# Ranking nanobody variants against folliculin

The target is the cDENN FLCN/SMCR8-type domain of mouse folliculin: QPPKLTGFKSLRHMRQVLGAPSFRMLAWHVLMGNQVIWKSRDVNLVHSAFEVLRTMLPVGCVRIIPYSSQYEEAYRCNFLGLSPPVPIPAHVLASEFVVVVEVHTATRSNLHPAGCEDDQSLSKYEFVVTSGSPVAADRVGPTILNKIEAALT

The starting binder is a 122-residue nanobody: EVQVVESGGGLVQPGGSLRLSCAASGFTNVRILFRLGWYRQAPGNQHERVAIILADGSAFYPDSVKGRFTISRDNAKNTGYLQMNSLKSEDTAVYYCATLQIVGGRGSEWYWGQGTQVTVSS

The site centres on a target strand carrying V128, V129 and T130, which runs into the S131–S133 loop and on to P134. Helical patches around target P21–M25 and A90–A94 complete it. Both chains are numbered sequentially, without an antibody numbering scheme. All structures and binding outcomes here are computed, not measured.

## F34N, G107F, S108Y and W110V

Q: Suppose F34N, G107F, S108Y and W110V are introduced into the starting binder. What happens to its binding?

A: It probably weakens greatly. In the starting binder, F34 rests on target T130, S108 hydrogen-bonds to target S22 and V129, and W110 lies against target M25 and G132–P134. The variant cannot be placed reliably. Disturbing these contacts together is a plausible cause, but no single mutation can be blamed. The starting design stays.

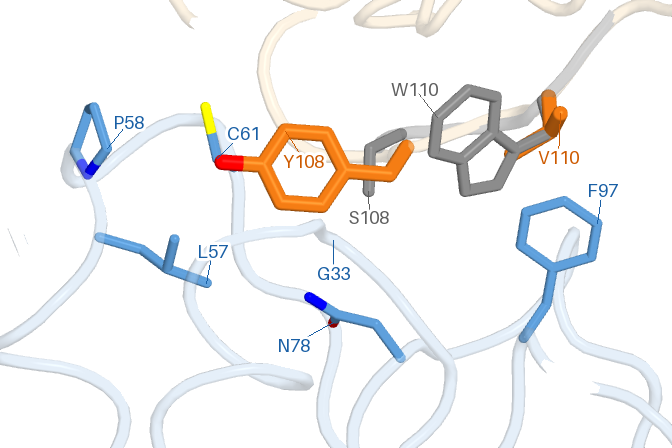
S108Y and W110V near target L57, P58 and F97, with the old binder laid onto the new pose, old side chains gray, new ones orange and target residues blue. Only one of the repeated predictions is pictured each time, with dashes for its possible hydrogen bonds; the text goes by what most predictions agree on, which may be fewer bonds.

## F34L, A55R, G104R and S108T

Q: Do F34L, A55R, G104R and S108T make this a weaker binder?

A: No, it is predicted to be a stronger one. In CDR3, T108 keeps serine's hydrogen bonds, adds another to target S22 and packs against target V128 and V129. Threonine retains the hydroxyl and adds a methyl group, which may suit these valines. Binder L100 also gains contact with target M25, while L34 only grazes the strand and neither new arginine engages the target steadily. All four mutations carry forward in the best design so far, their separate contributions unknown.

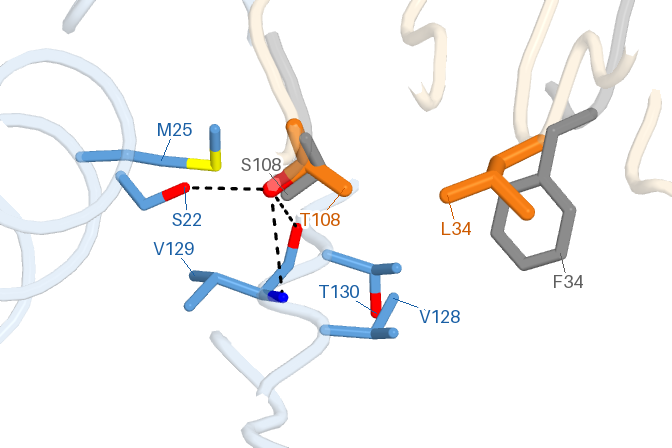
S108T and F34L with target S22, M25 and V128–T130.

## L54Y, S58W, G105W and W110M

Q: Verdict on L54Y, S58W, G105W and W110M?

A: Highly detrimental, by prediction, and the set is dropped. Beforehand, L54 in CDR2 sits against target A94, and W110 in CDR3 hydrogen-bonds to target S131 and S133. Binder S58 and G105 contribute little contact. No dependable pose emerges afterward, perhaps because methionine lacks tryptophan's broad ring and hydrogen-bond donor, or because the new aromatics crowd the interface.

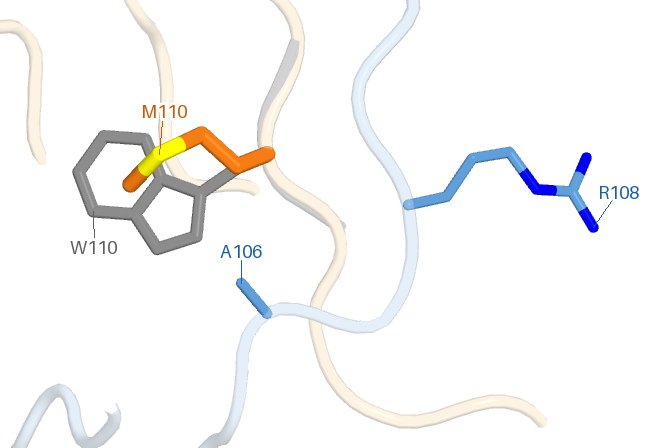
W110M near target A106 and R108, with the old binder laid onto the new pose.

## R35V, A98M, R104Q and R106F

Q: What is your best estimate of whether R35V, A98M, R104Q and R106F strengthen, weaken or preserve binding?

A: They weaken it greatly, by this estimate, and are not kept. The three binder arginines touch the target lightly at most, whereas A98 in CDR3 fits against target P134. Methionine may be too long for that space, though the variant gives no trustworthy pose in which to check.

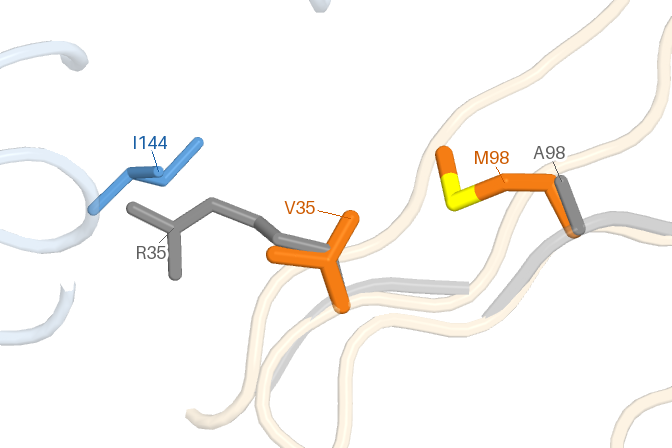
R35V and A98M with target I144, the old binder overlaid on the new pose.

## N29L, R35F, Q101L and I102L

Q: Quick question: do N29L, R35F, Q101L and I102L make the nanobody bind better?

A: No, it is predicted to bind far worse, and its placement becomes uncertain. Before mutation, binder R35 skims target L93, T130 and S131, binder I102 brushes target V128, and the other two positions have no steady contact. Such light contacts do not explain the loss. The variant is set aside.

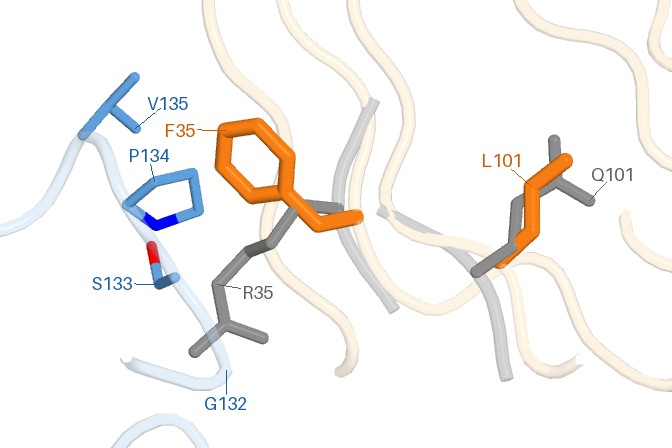
R35F and Q101L with target G132–V135, the old binder overlaid on the new pose.

## L54F, F60L, R106Y and W110I

Q: Suppose the binder takes L54F, F60L, R106Y and W110I. What happens to binding?

A: It likely falls sharply, so none is kept. In the best design so far, F60 covers target A90, H91 and A94, L54 joins it on that helix, and W110 covers the target loop. Binder R106 is peripheral. Reshaping both packing patches at once may be why no reliable pose remains.

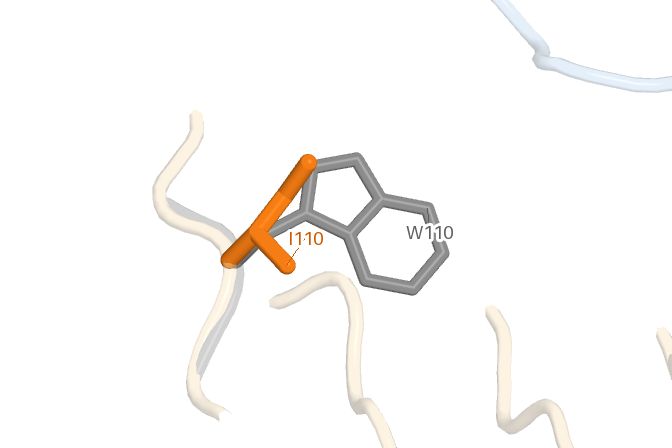
W110I, with the old binder laid onto the new pose.

## L100T and R106M

Q: Do L100T and R106M make this a weaker binder?

A: Yes, weaker in the prediction, and both are dropped. L100 in CDR3 packs between target M25 and T130, but the shorter, more polar threonine holds neither. Binder M106 only brushes target E126. The pose shifts, and despite some new contacts, binder T108 loses its backbone hydrogen bond to target S22. Leucine's nonpolar bulk may help seat CDR3, although its effect is not isolated.

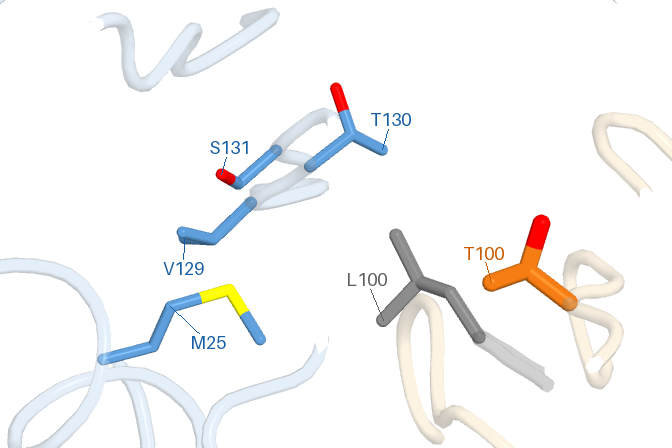
L100T with target M25 and V129–S131.

## I52M, R104Y, R106F and W110I

Q: Verdict on I52M, R104Y, R106F and W110I?

A: Strongly detrimental to predicted binding, so the set is discarded. Binder I52 and W110 both rest on target G132 beforehand, while the arginines are marginal. Glycine leaves the backbone exposed, and a flat ring probably covers it better than branched isoleucine. The variant has no credible pose to confirm this.

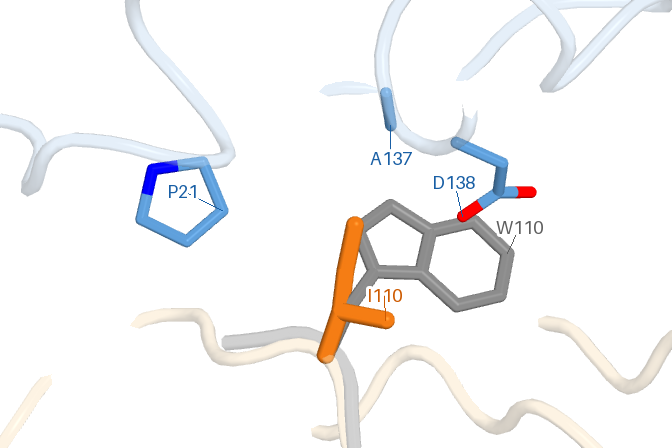
W110I near target P21, A137 and D138, the old binder overlaid on the new pose.

## L34H, I52E, I102L and W110M

Q: Would you estimate that L34H, I52E, I102L and W110M strengthen, weaken or preserve binding?

A: They weaken it severely, by this estimate, and none carries forward. Binder L34 and I102 only graze the target strand beforehand. Likelier causes are the loss of the W110 ring and the charge placed at binder position 52, beside target G132, where it could be costly to bury. The new contacts cannot be determined.

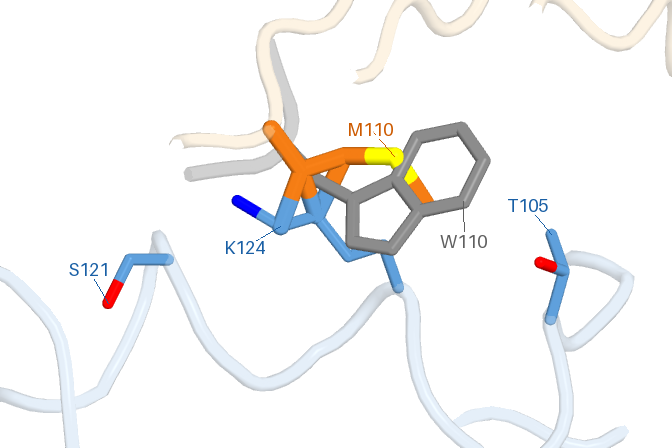
W110M near target T105, S121 and K124, the old binder overlaid on the new pose.

## L54V and T108N

Q: Quickly, do L54V and T108N improve binding?

A: No, computed binding is far worse, and both are dropped. Binder V54 still meets the target helix, and N108 keeps threonine's hydrogen bonds but loses its packing on target V128. Binder L100 and W110 both lose target M25, and the tryptophan's hydrogen bond to target S131 disappears. This loosening of CDR3 may outweigh gains in CDR1, including a salt bridge from binder R31 to target E126.

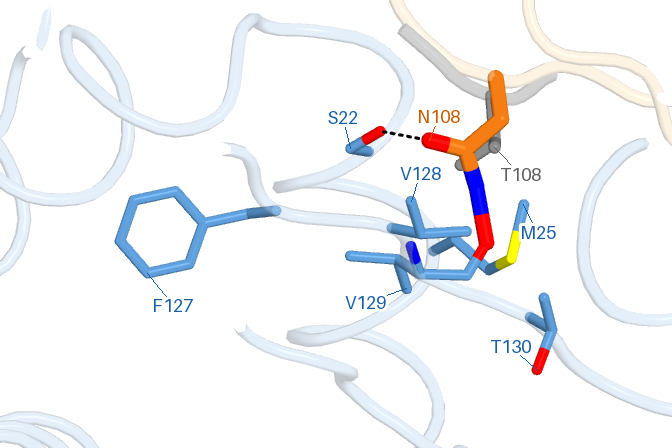
T108N with target S22, M25 and F127–T130.

## N29L, V30I, S58N and Q101L

Q: Suppose N29L, V30I, S58N and Q101L are introduced. How does binding respond?

A: It likely improves, and this becomes the best design so far. None of the new residues contacts the target steadily. Elsewhere, binder L54 gains packing on target L93 and binder W110 on target S131, while contacts with target G132 are lost. These shifts do not clearly explain the gain.

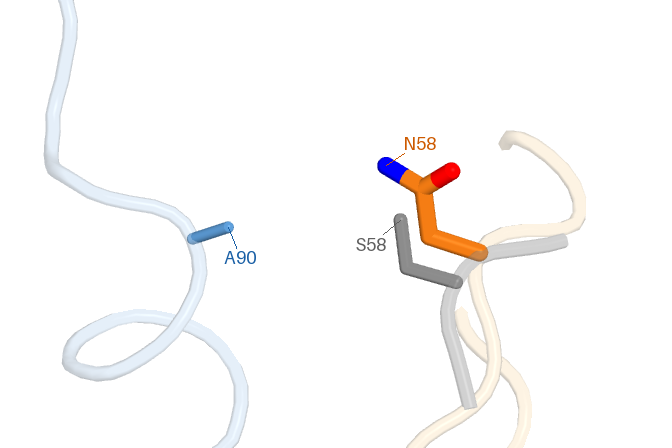
S58N with target A90.

## R35I and I102L

Q: Do R35I and I102L weaken the binder?

A: No, it is predicted to bind slightly more strongly, and both carry forward. In CDR1, I35 gives up arginine's hydrogen bond to the target L93 backbone and makes only glancing contact. Binder L102 touches target V128 less than isoleucine does. However, binder L54 and N58 now pack against target A90, which may account for the small gain.

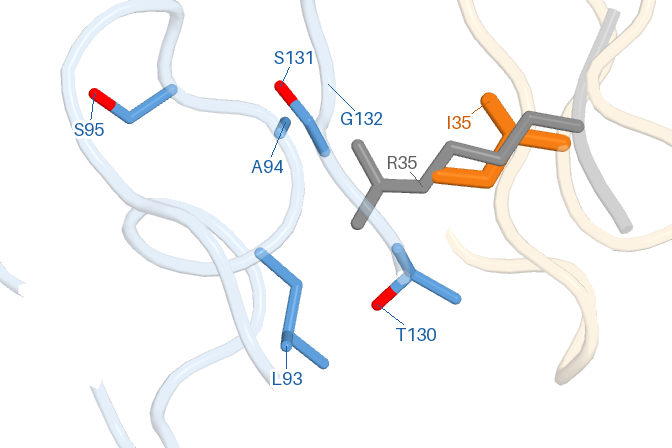
R35I with target L93–S95 and T130–G132.

## T28S, L33I, I35Y and N58S

Q: Verdict on T28S, L33I, I35Y and N58S?

A: About neutral, as modelled, so the best design so far stands. Binder Y35 hydrogen-bonds to the target L93 backbone and packs along target S131 and G132. Meanwhile, binder positions 54 and 58 loosen on the helix, possibly cancelling that gain, and positions 28 and 33 remain out of contact. Since tyrosine fits here, ring size alone seems unlikely to explain the earlier R35F variant.

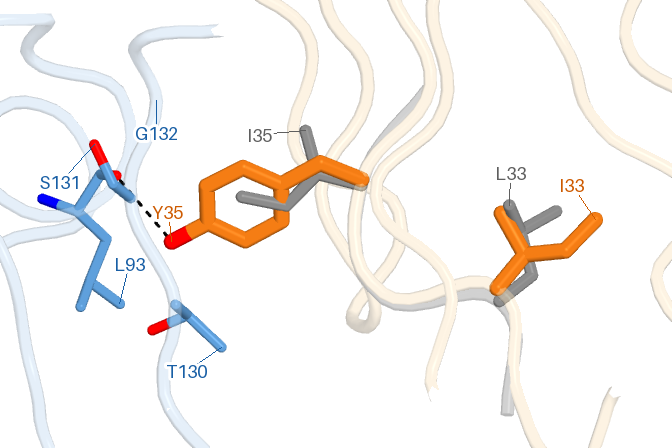
I35Y and L33I with target L93 and T130–G132.

## I35N, N58V, R106F and W110V

Q: By your best estimate, do I35N, N58V, R106F and W110V strengthen, weaken or preserve binding?

A: They weaken it, by this estimate, and are not kept. Binder W110 spans target S131–P134, whereas valine reaches only the proline, on which framework Y39 and W112 also lose their packing. A hydrogen bond from binder N35 to target S131 and packing of binder F106 on target P113 apparently do not compensate.

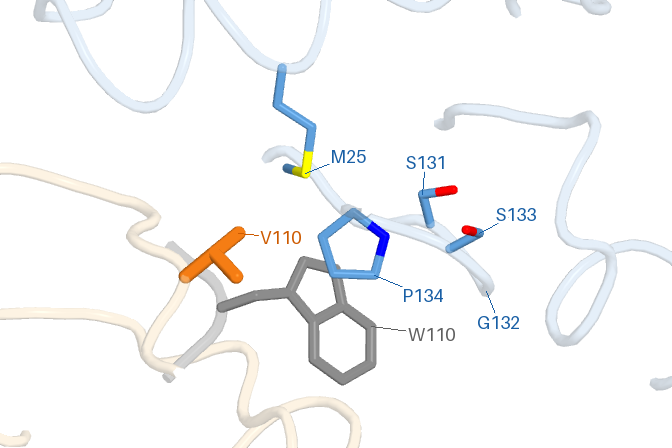
W110V with target M25 and S131–P134.

## I52S and E109W

Q: Quick question: do I52S and E109W make it bind better?

A: No, it is expected to bind worse, and both are dropped. Binder W109 keeps glutamate's contact with target P21, adds packing on target R24 and A137, and hydrogen-bonds to target D138. Binder S52 loses isoleucine's light touch on target G132. The contacts do not explain the decline, though isoleucine may help support CDR2.

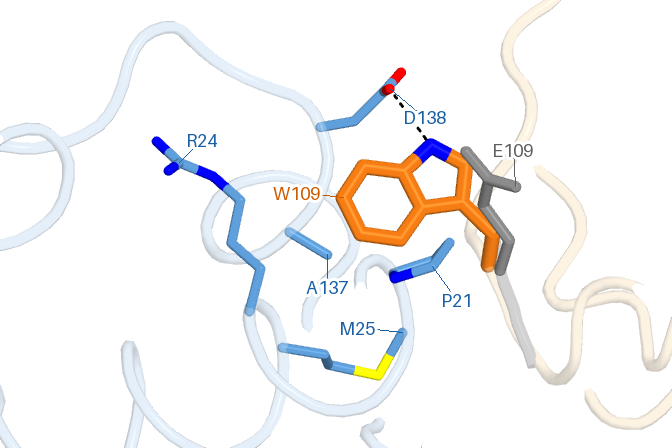
E109W with target P21, R24, A137 and D138.

## L29E, I35Q, N58T and V103L

Q: Suppose the binder receives L29E, I35Q, N58T and V103L. What happens to binding?

A: Probably little change at all, and the best design so far stays. Binder Q35 skims the target much as isoleucine does, T58 keeps the contact with target A90, and binder positions 29 and 103 have no steady partner. New hydrogen bonds from framework Y39 and Q46 may offset the one lost between binder W110 and target S131.

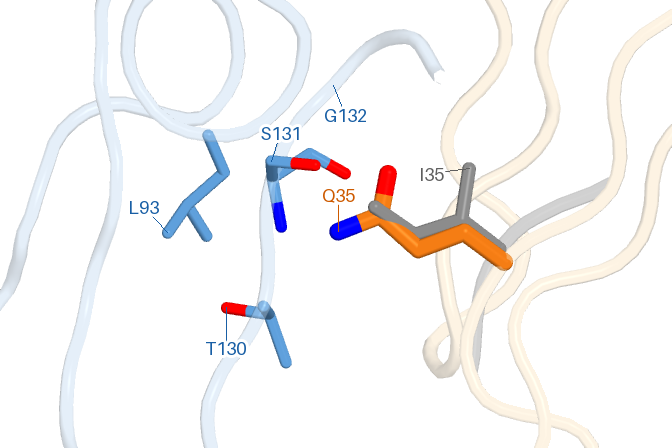
I35Q with target L93 and T130–G132.

## The overall best design

The best design carries N29L, V30I, F34L, R35I, A55R, S58N, Q101L, I102L, G104R and S108T. It has a confidently modelled interface and is predicted to bind far better than the start.

Its sequence is: EVQVVESGGGLVQPGGSLRLSCAASGFTLIRILLILGWYRQAPGNQHERVAIILRDGNAFYPDSVKGRFTISRDNAKNTGYLQMNSLKSEDTAVYYCATLLLVRGRGTEWYWGQGTQVTVSS

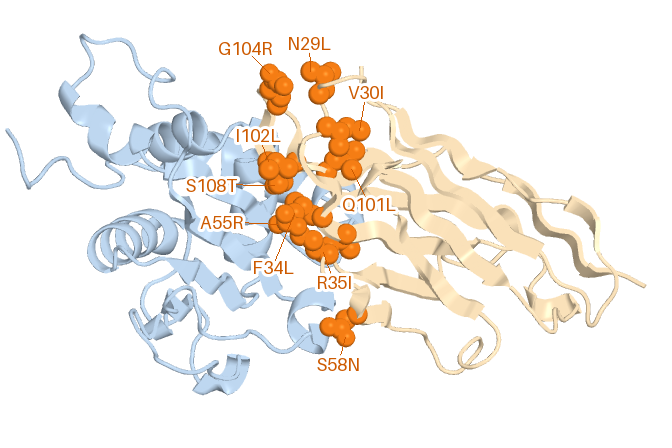
The whole final complex, with the target pale blue, the binder pale orange and side chains that differ from the start as orange spheres.

## What this target wants from a binder

Because mutations come in groups, preferences at single positions are inferences. Most consistently, the predictions favor tryptophan at binder position 110, covering target G132–P134 and hydrogen-bonding to target S131. Every variant with valine, isoleucine or methionine there fares worse. They also favor a small hydroxyl-bearing threonine at 108, linking target S22 and V129, and a nonpolar leucine at 100 against target T130.

On the target's A90–A94 helix, the favored designs keep hydrophobic binder L54 and F60, while framework R49 hydrogen-bonds to the helix backbone. Aromatic framework residues Y39 and W112 rest on target P134. Binder positions 35 and 58 accept several side chains.

The predictions argue against larger residues at binder positions 98 and 108, polar ones at 52 and 100, and assuming that extra contacts, like those of binder W109, mean stronger binding.